# Designing a minibinder for NusB

The surface this binder covers is mostly helical. It runs from the target's N-terminal tail, past a pair of arginines, to a patch of tyrosines and leucines bordered by loops. The target is the transcription antitermination protein NusB from Betaproteobacteria, and the binder is a 65-residue minibinder with two helices. All structures here are computer models, and every outcome is a prediction drawn from them rather than a measurement.

Target sequence: MKTNPRRRARELVLQGLYERQLGGAAAEQIAADLRESAGHQRADQPYFGELWIGVARDYDALVARIAPYLDRKAKDLSPVERAIIVIGAWELVNRLEIPYRVVINEAVELAKAYGGTDGHKFVNGVLDKVATDVRAAEIAALARERNTPA

Starting binder: EKEIRKKLIPLFRELMELKFEAEDLSEDGSPESRERAEKIRKKIPPIKEEIHNLTKELRKLEAAQ

Backbone model:
Amino acid sequence: MKTNPRRRARELVLQGLYERQLGGAAAEQIAADLRESAGHQRADQPYFGELWIGVARDYDALVARIAPYLDRKAKDLSPVERAIIVIGAWELVNRLEIPYRVVINEAVELAKAYGGTDGHKFVNGVLDKVATDVRAAEIAALARERNTPA
Amino acid sequence: EKEIRKKLIPLFRELMELKFEAEDLSEDGSPESRERAEKIRKKIPPIKEEIHNLTKELRKLEAAQ
Repeated sequence: MKTNPRRRARELVLQGLYERQLGGAAAEQIAADLRESAGHQRADQPYFGELWIGVARDYDALVARIAPYLDRKAKDLSPVERAIIVIGAWELVNRLEIPYRVVINEAVELAKAYGGTDGHKFVNGVLDKVATDVRAAEIAALARERNTPA
Repeated sequence: EKEIRKKLIPLFRELMELKFEAEDLSEDGSPESRERAEKIRKKIPPIKEEIHNLTKELRKLEAAQ
């Protein structure tokens, strides 16, 4: 399997958020440690930086945005799955150039790799609802293209 | 709670380092690199199981507030 530099950037941000959630270390120290890691060498380094700063800054707001779609309190989620959903929510809100289906697929892949047995189904369901809320224009445009000859 | 969190952080870090190393070796494509990647991947399931068990324990403790 080929290394996908942007996917690896998401994986490093997942690692950083996981550590921040569990240990509470300063965001800058976590980022410095991740930049020194071997995994960072094949990552999309500019995207890692932008994603990390965004999710670290907006963490509480992102948790609030996903909360209506959870079947439990955000604090009761697995730390891995919570971090994955926060990353996906940030990309849905802030990276409109990334198709929403790509954002969700990447989150599902993270959940398959690092989450519990059925965590990817949960992640998919939550992010699909977030996308319906924040990507309504994109979804409507795609529906019209399917129904309207070019 | 703090003791479980202290165990989880290095375990998750190790899991990701192993996954990245196996991925990089598989991308190299040589028979030697693929064999090494397979040995590394065999280390992953026990680590994932330990993370799963500790995470379950942590969530129980947090829910008992």

Each mutant is built on the running best, initially the starting binder, and compared with it. Mutations are always in the binder, and target residues are labelled as such.

## 1. Mutant E23→Q

Would E23→Q, in helix 1, make the binder better?

Result: Probably not; it looks unchanged. E23 forms a salt bridge with target R8 but lies near the like-charged target E11. Neutral glutamine hydrogen-bonds to that arginine and rests against target T3. Losing an attraction and a repulsion together may even out.

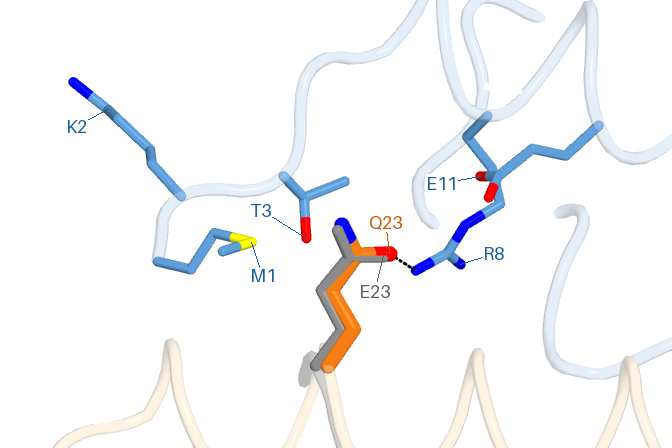
E23→Q near target T3, R8 and E11, with the old side chain gray, the new one orange and target residues blue. Here and below, any dashes link polar atoms that lie close in one sampled model; the description keeps to bonds found in a majority of the models.

## 2. Mutant F20→L, E62→Q

Is predicted binding preserved, improved or reduced following F20→L in helix 1 and E62→Q in helix 2?

Result: Greatly reduced. The F20 ring nestles against target R8, E11, L12 and G39, whereas the smaller leucine settles only against target A38. Position 62 just grazes the target either way. The lost ring is the likelier cause, though the mutations are not separated.

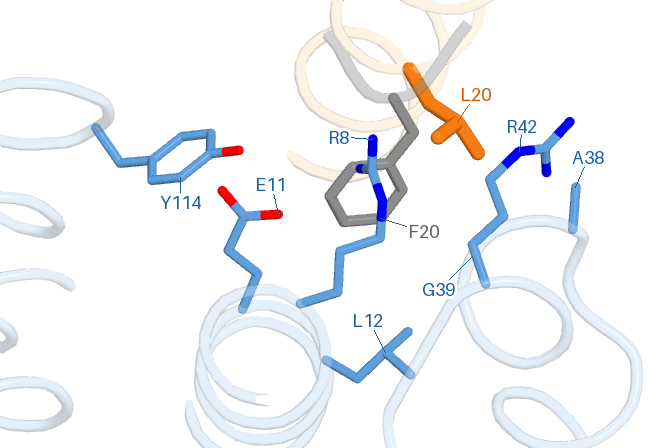
F20→L among target R8, E11, L12, A38 and G39.

## 3. Mutant L58→F

Is the helix 2 mutant L58→F predicted to bind worse than the running best?

Result: No, it is equivalent. Leucine only brushes target L22, while phenylalanine lies against target L22 and P79. Binder E27 meanwhile loses some contact with the target's tail, and the added hydrophobic contact brings no net gain.

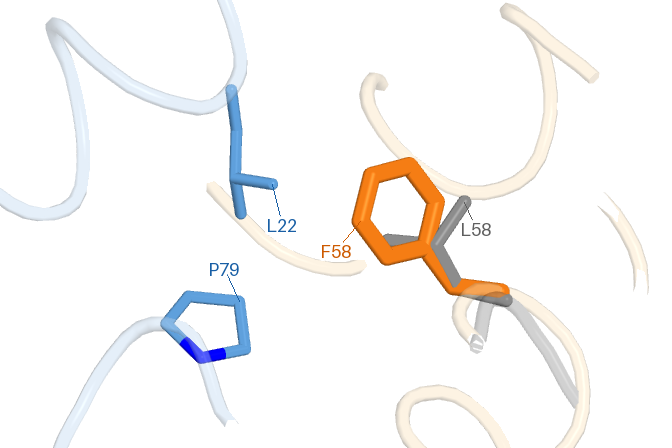
L58→F beside target L22 and P79.

## 4. Mutant D24→E

Would D24→E, in helix 1, make the binder better?

Result: Probably not; it looks unchanged. Both acids form salt bridges with target R8 and R42. These long, flexible arginines can presumably reach a carboxylate at either length.

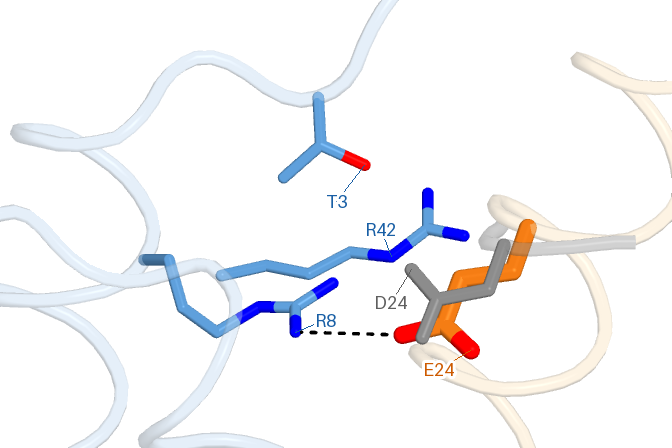
D24→E with target T3, R8 and R42.

## 5. Mutant M16→V

Does M16→V, in helix 1, preserve, improve or reduce predicted binding?

Result: It improves it. Methionine contacts target E11, Q15 and Y114; valine keeps the last two, and binder R13 gains contact with target Q15. A compact side chain may fit better here and have less flexibility to lose on binding. This mutant becomes the running best.

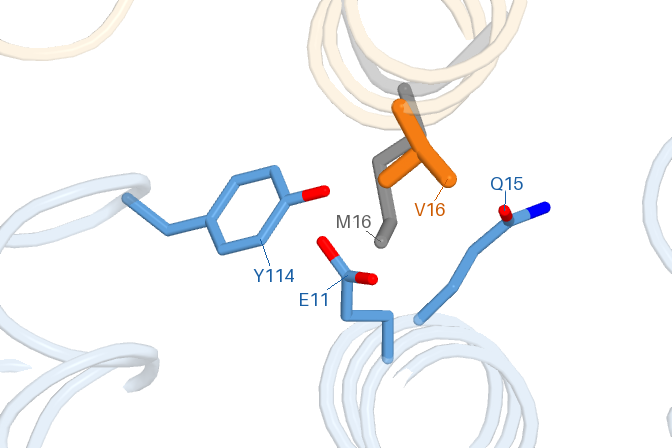
M16→V beside target E11, Q15 and Y114.

## 6. Mutant F12→Y, R59→W

With F12→Y in helix 1 and R59→W in helix 2, is predicted binding worse than for the running best?

Result: Yes, far worse. F12 sits among target L14, Q15, Y18, V80 and Y114, and tyrosine loses the leucine and valine. Tryptophan trades R59's hydrogen bond to the target D76 backbone for contact with target L77 and S78. A hydroxyl may suit the largely nonpolar pocket poorly, but either mutation could be responsible.

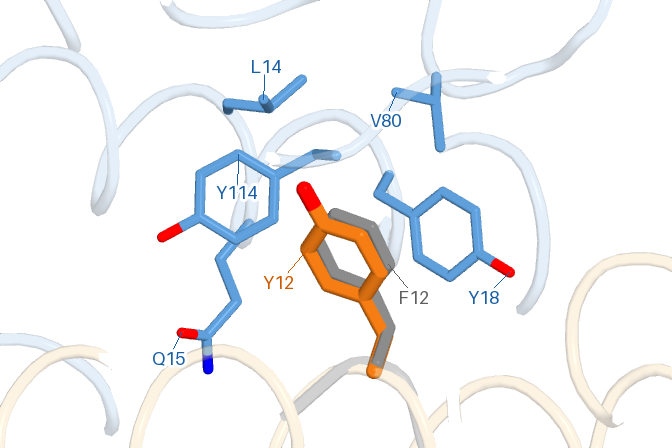
F12→Y among target L14, Q15, Y18, V80 and Y114.

## 7. Mutant E23→V, R59→F

Would E23→V together with R59→F make the binder better?

Result: Probably not; it looks unchanged. Valine gives up the salt bridge to target R8 and escapes the repulsion from target E11. Phenylalanine lies along target D76, L77 and S78, perhaps making up for the lost backbone hydrogen bond. This tolerance of an aromatic at 59 shifts suspicion in mutant 6 toward F12→Y.

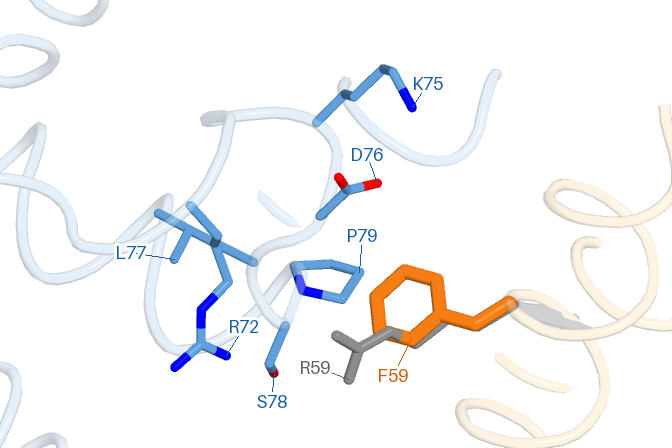
R59→F alongside target D76, L77 and S78.

## 8. Mutant E27→D

Is predicted binding preserved, improved or reduced following E27→D in helix 1?

Result: Preserved. The shorter acid keeps the salt bridge to target R42, the hydrogen bonds to target T3 and the contact with target K2, so little changes chemically.

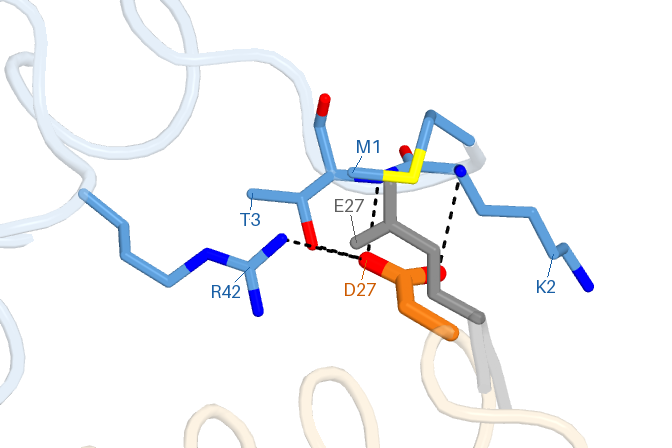
E27→D with target M1, K2, T3 and R42.

## 9. Mutant R13→L, E23→D

Is the helix 1 mutant carrying R13→L and E23→D expected to bind worse than the running best?

Result: No, it is equivalent. Leucine cannot keep R13's salt bridge to target E19, and aspartate loses the bridge to target R8 while staying near target E11. Neither bridge seems essential, perhaps because water competes well for such charges.

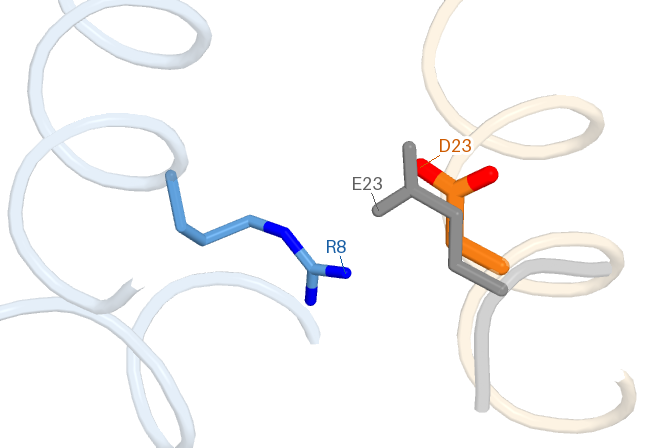
E23→D near target R8.

## 10. Mutant F12→Y, E23→L

Would F12→Y paired with E23→L make the binder better?

Result: Probably not; it looks far worse. Tyrosine again loses target V80, leucine makes no lasting target contact, and binder K19 loses its salt bridge to target E11. Both F12→Y mutants fare badly, which implicates the hydroxyl, although E23→L may contribute.

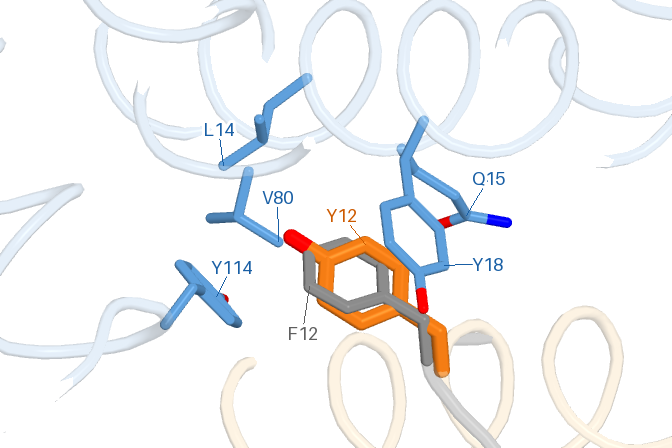
F12→Y surrounded by target L14, Q15, Y18, V80 and Y114.

## 11. Mutant K19→V, F20→Y

Do K19→V and F20→Y, neighbors in helix 1, preserve, improve or reduce predicted binding?

Result: They reduce it greatly. Valine keeps target Y114 but loses target A113 and the salt bridge to target E11. Tyrosine hydrogen-bonds to target R42 and leaves target E11 and L12, while binder E27 loses its own bridge to that arginine. The hydroxyl may draw the ring out of place, though this pair alone cannot show which mutation matters.

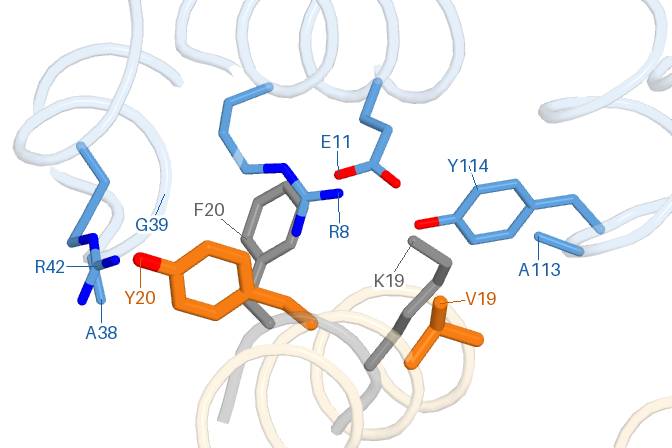
F20→Y and K19→V near target R8, E11, G39, R42 and Y114.

## 12. Mutant F12→M, L15→V

Do F12→M and L15→V, both in helix 1, leave predicted binding worse than for the running best?

Result: No, it is equivalent. Valine retains L15's contact with target Y114, but methionine keeps only target Y18 from the phenylalanine's pocket. The contacts do not explain this tolerance. Since methionine also loses target V80, tyrosine's trouble more plausibly lies in its added polarity or bulk.

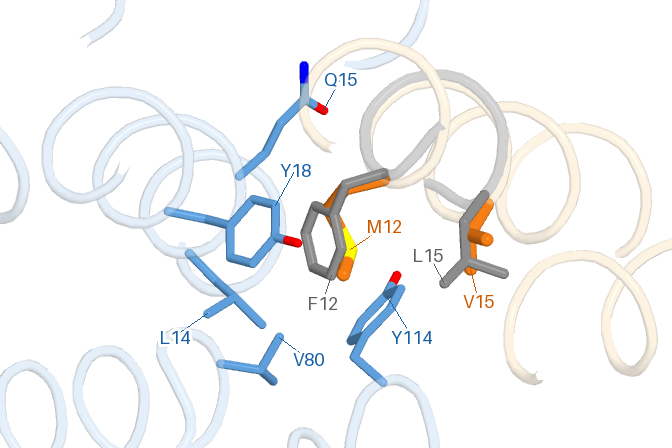
F12→M and L15→V with target L14, Q15, Y18, V80 and Y114.

## 13. Mutant K19→V, E27→D

Would K19→V combined with E27→D make the binder better?

Result: Probably not; it looks unchanged. Valine again drops the bridge to target E11, while aspartate holds target T3 and R42. Because K19→V is tolerated here, F20→Y becomes the likelier cause of the decline in mutant 11.

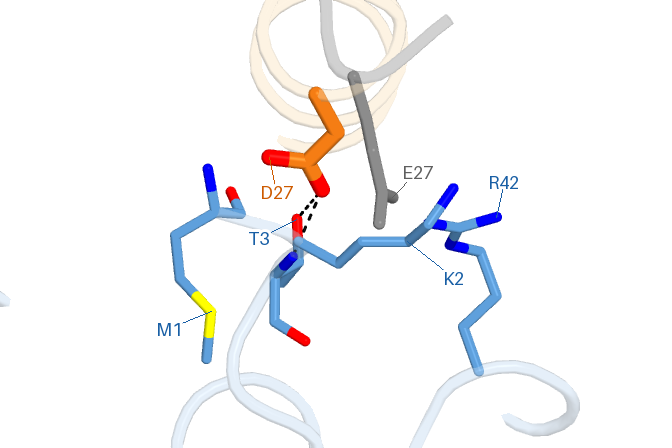
E27→D beside target K2, T3 and R42.

## 14. Mutant L8→M, P10→S

Is predicted binding preserved, improved or reduced following L8→M and P10→S, early in helix 1?

Result: Improved. Methionine, like leucine, rests on target Y18 and L22, and position 10 has no lasting target contact either way, so the contacts offer no clear explanation. Removing proline may steady the helix, or flexible methionine may fit more snugly; neither mutation is tested alone. Both join M16→V in the running best.

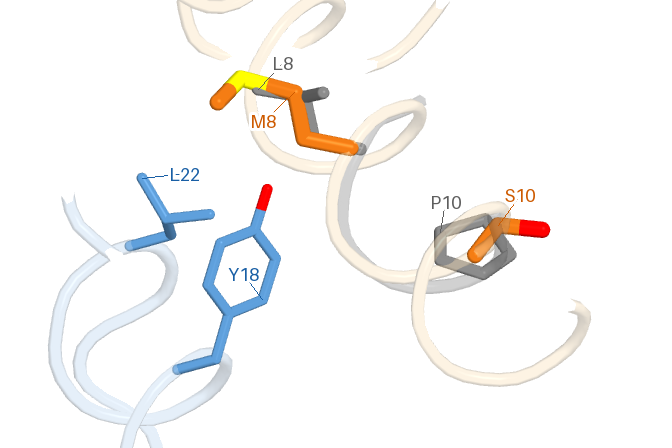
L8→M and P10→S, with target Y18 and L22.

## 15. Mutant E21→K, S26→D

Is the helix 1 mutant with E21→K and S26→D predicted to bind worse than the running best?

Result: No, it is equivalent. Position 21 stays clear of the target, and position 26 only skims target M1 before and after. These charges probably face mostly solvent.

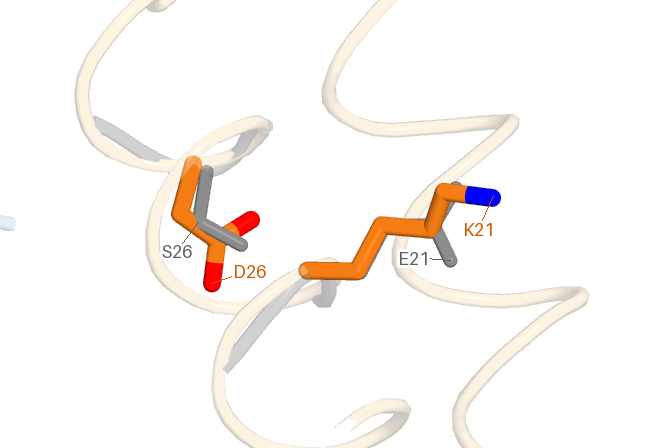
E21→K and S26→D, with no target residue close enough to be drawn.

## 16. Mutant E27→D, E35→K

Would E27→D, with E35→K in helix 2, make the binder better?

Result: Probably not; it looks unchanged. Aspartate keeps the bridge to target R42 and restores hydrogen bonds to target T3 that the running best lacks, without evident benefit. Position 35 lies outside the interface.

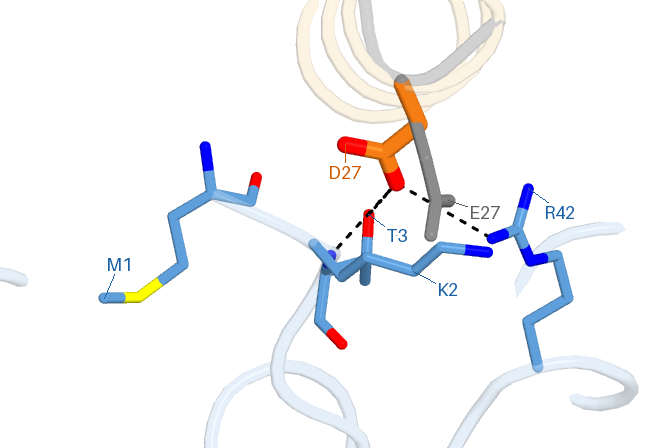
E27→D next to target M1, K2, T3 and R42.

## 17. Mutant E23→L, R59→E

Do E23→L and R59→E together preserve, improve or reduce predicted binding?

Result: They reduce it. Leucine gives up the salt bridge and only grazes target R8. R59 hydrogen-bonds to the backbone of target D76 and L77, whereas glutamate cannot donate such bonds and loses contact altogether. Position 23 tolerates several other residues, which points toward R59→E, but both E23→L mutants fare worse, so the cause stays open.

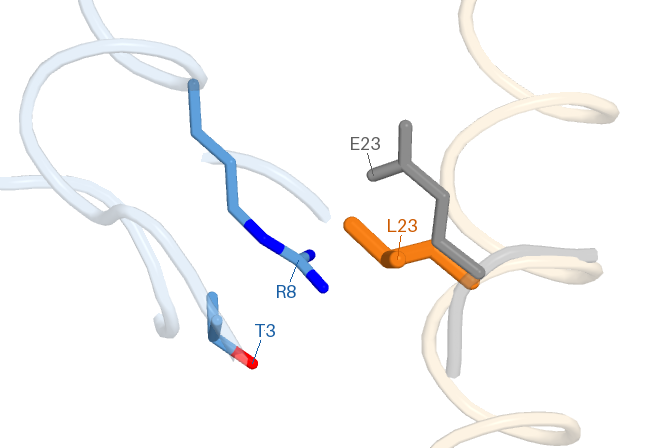
E23→L near target T3 and R8.

## 18. Mutant I9→V, E27→L

Is the helix 1 mutant with I9→V and E27→L expected to bind worse than the running best?

Result: No, it is equivalent. Valine keeps isoleucine's contacts with target E19 and L22. Leucine loses the bridge to target R42 but lies along target M1, K2 and T3, which may compensate.

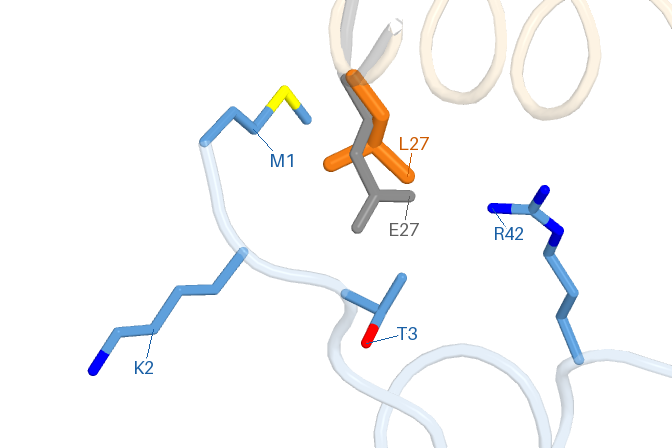
E27→L with target M1, K2, T3 and R42.

## What this target wants

The best design overall is mutant 14, which carries L8→M, P10→S and M16→V. It is predicted to bind better than the starting binder, with a confidently modelled interface.

Final binder: EKEIRKKMISLFRELVELKFEAEDLSEDGSPESRERAEKIRKKIPPIKEEIHNLTKELRKLEAAQ

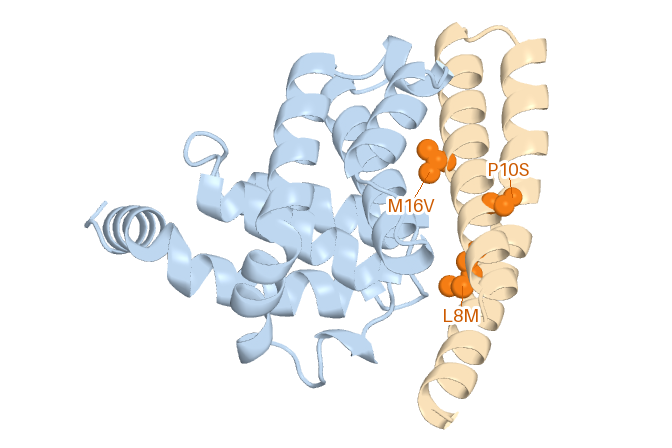
The final complex, with the target pale blue, the binder pale orange and the side chains that differ from the start as orange spheres.

The predictions favor a nonpolar face on binder helix 1. Phenylalanine at 20, against target R8, E11, L12 and G39, appears the most exacting choice. Position 12, near target Y18 and Y114, suits phenylalanine and also accepts methionine. Compact valine is favored over methionine at 16, as is the pairing of methionine at 8 with serine in place of proline at 10. Aliphatic side chains at 9 and 15 cover target L22 and Y114, respectively.

The polar contacts look more forgiving. Either acid at 24 pairs with target R8 and R42, and the salt bridges from binder 13, 19, 23 and 27 can each be given up in some mutant without predicted cost. On helix 2, K48 hydrogen-bonds to the target backbone, and position 59 does best with a side chain that reaches the loop at target L77, such as arginine or phenylalanine.

The predictions argue against tyrosine at 12 or 20 and leucine at 20 and, less clearly, against glutamate at 59 and leucine at 23. Each of these is seen only alongside another mutation, so the warnings remain inferences.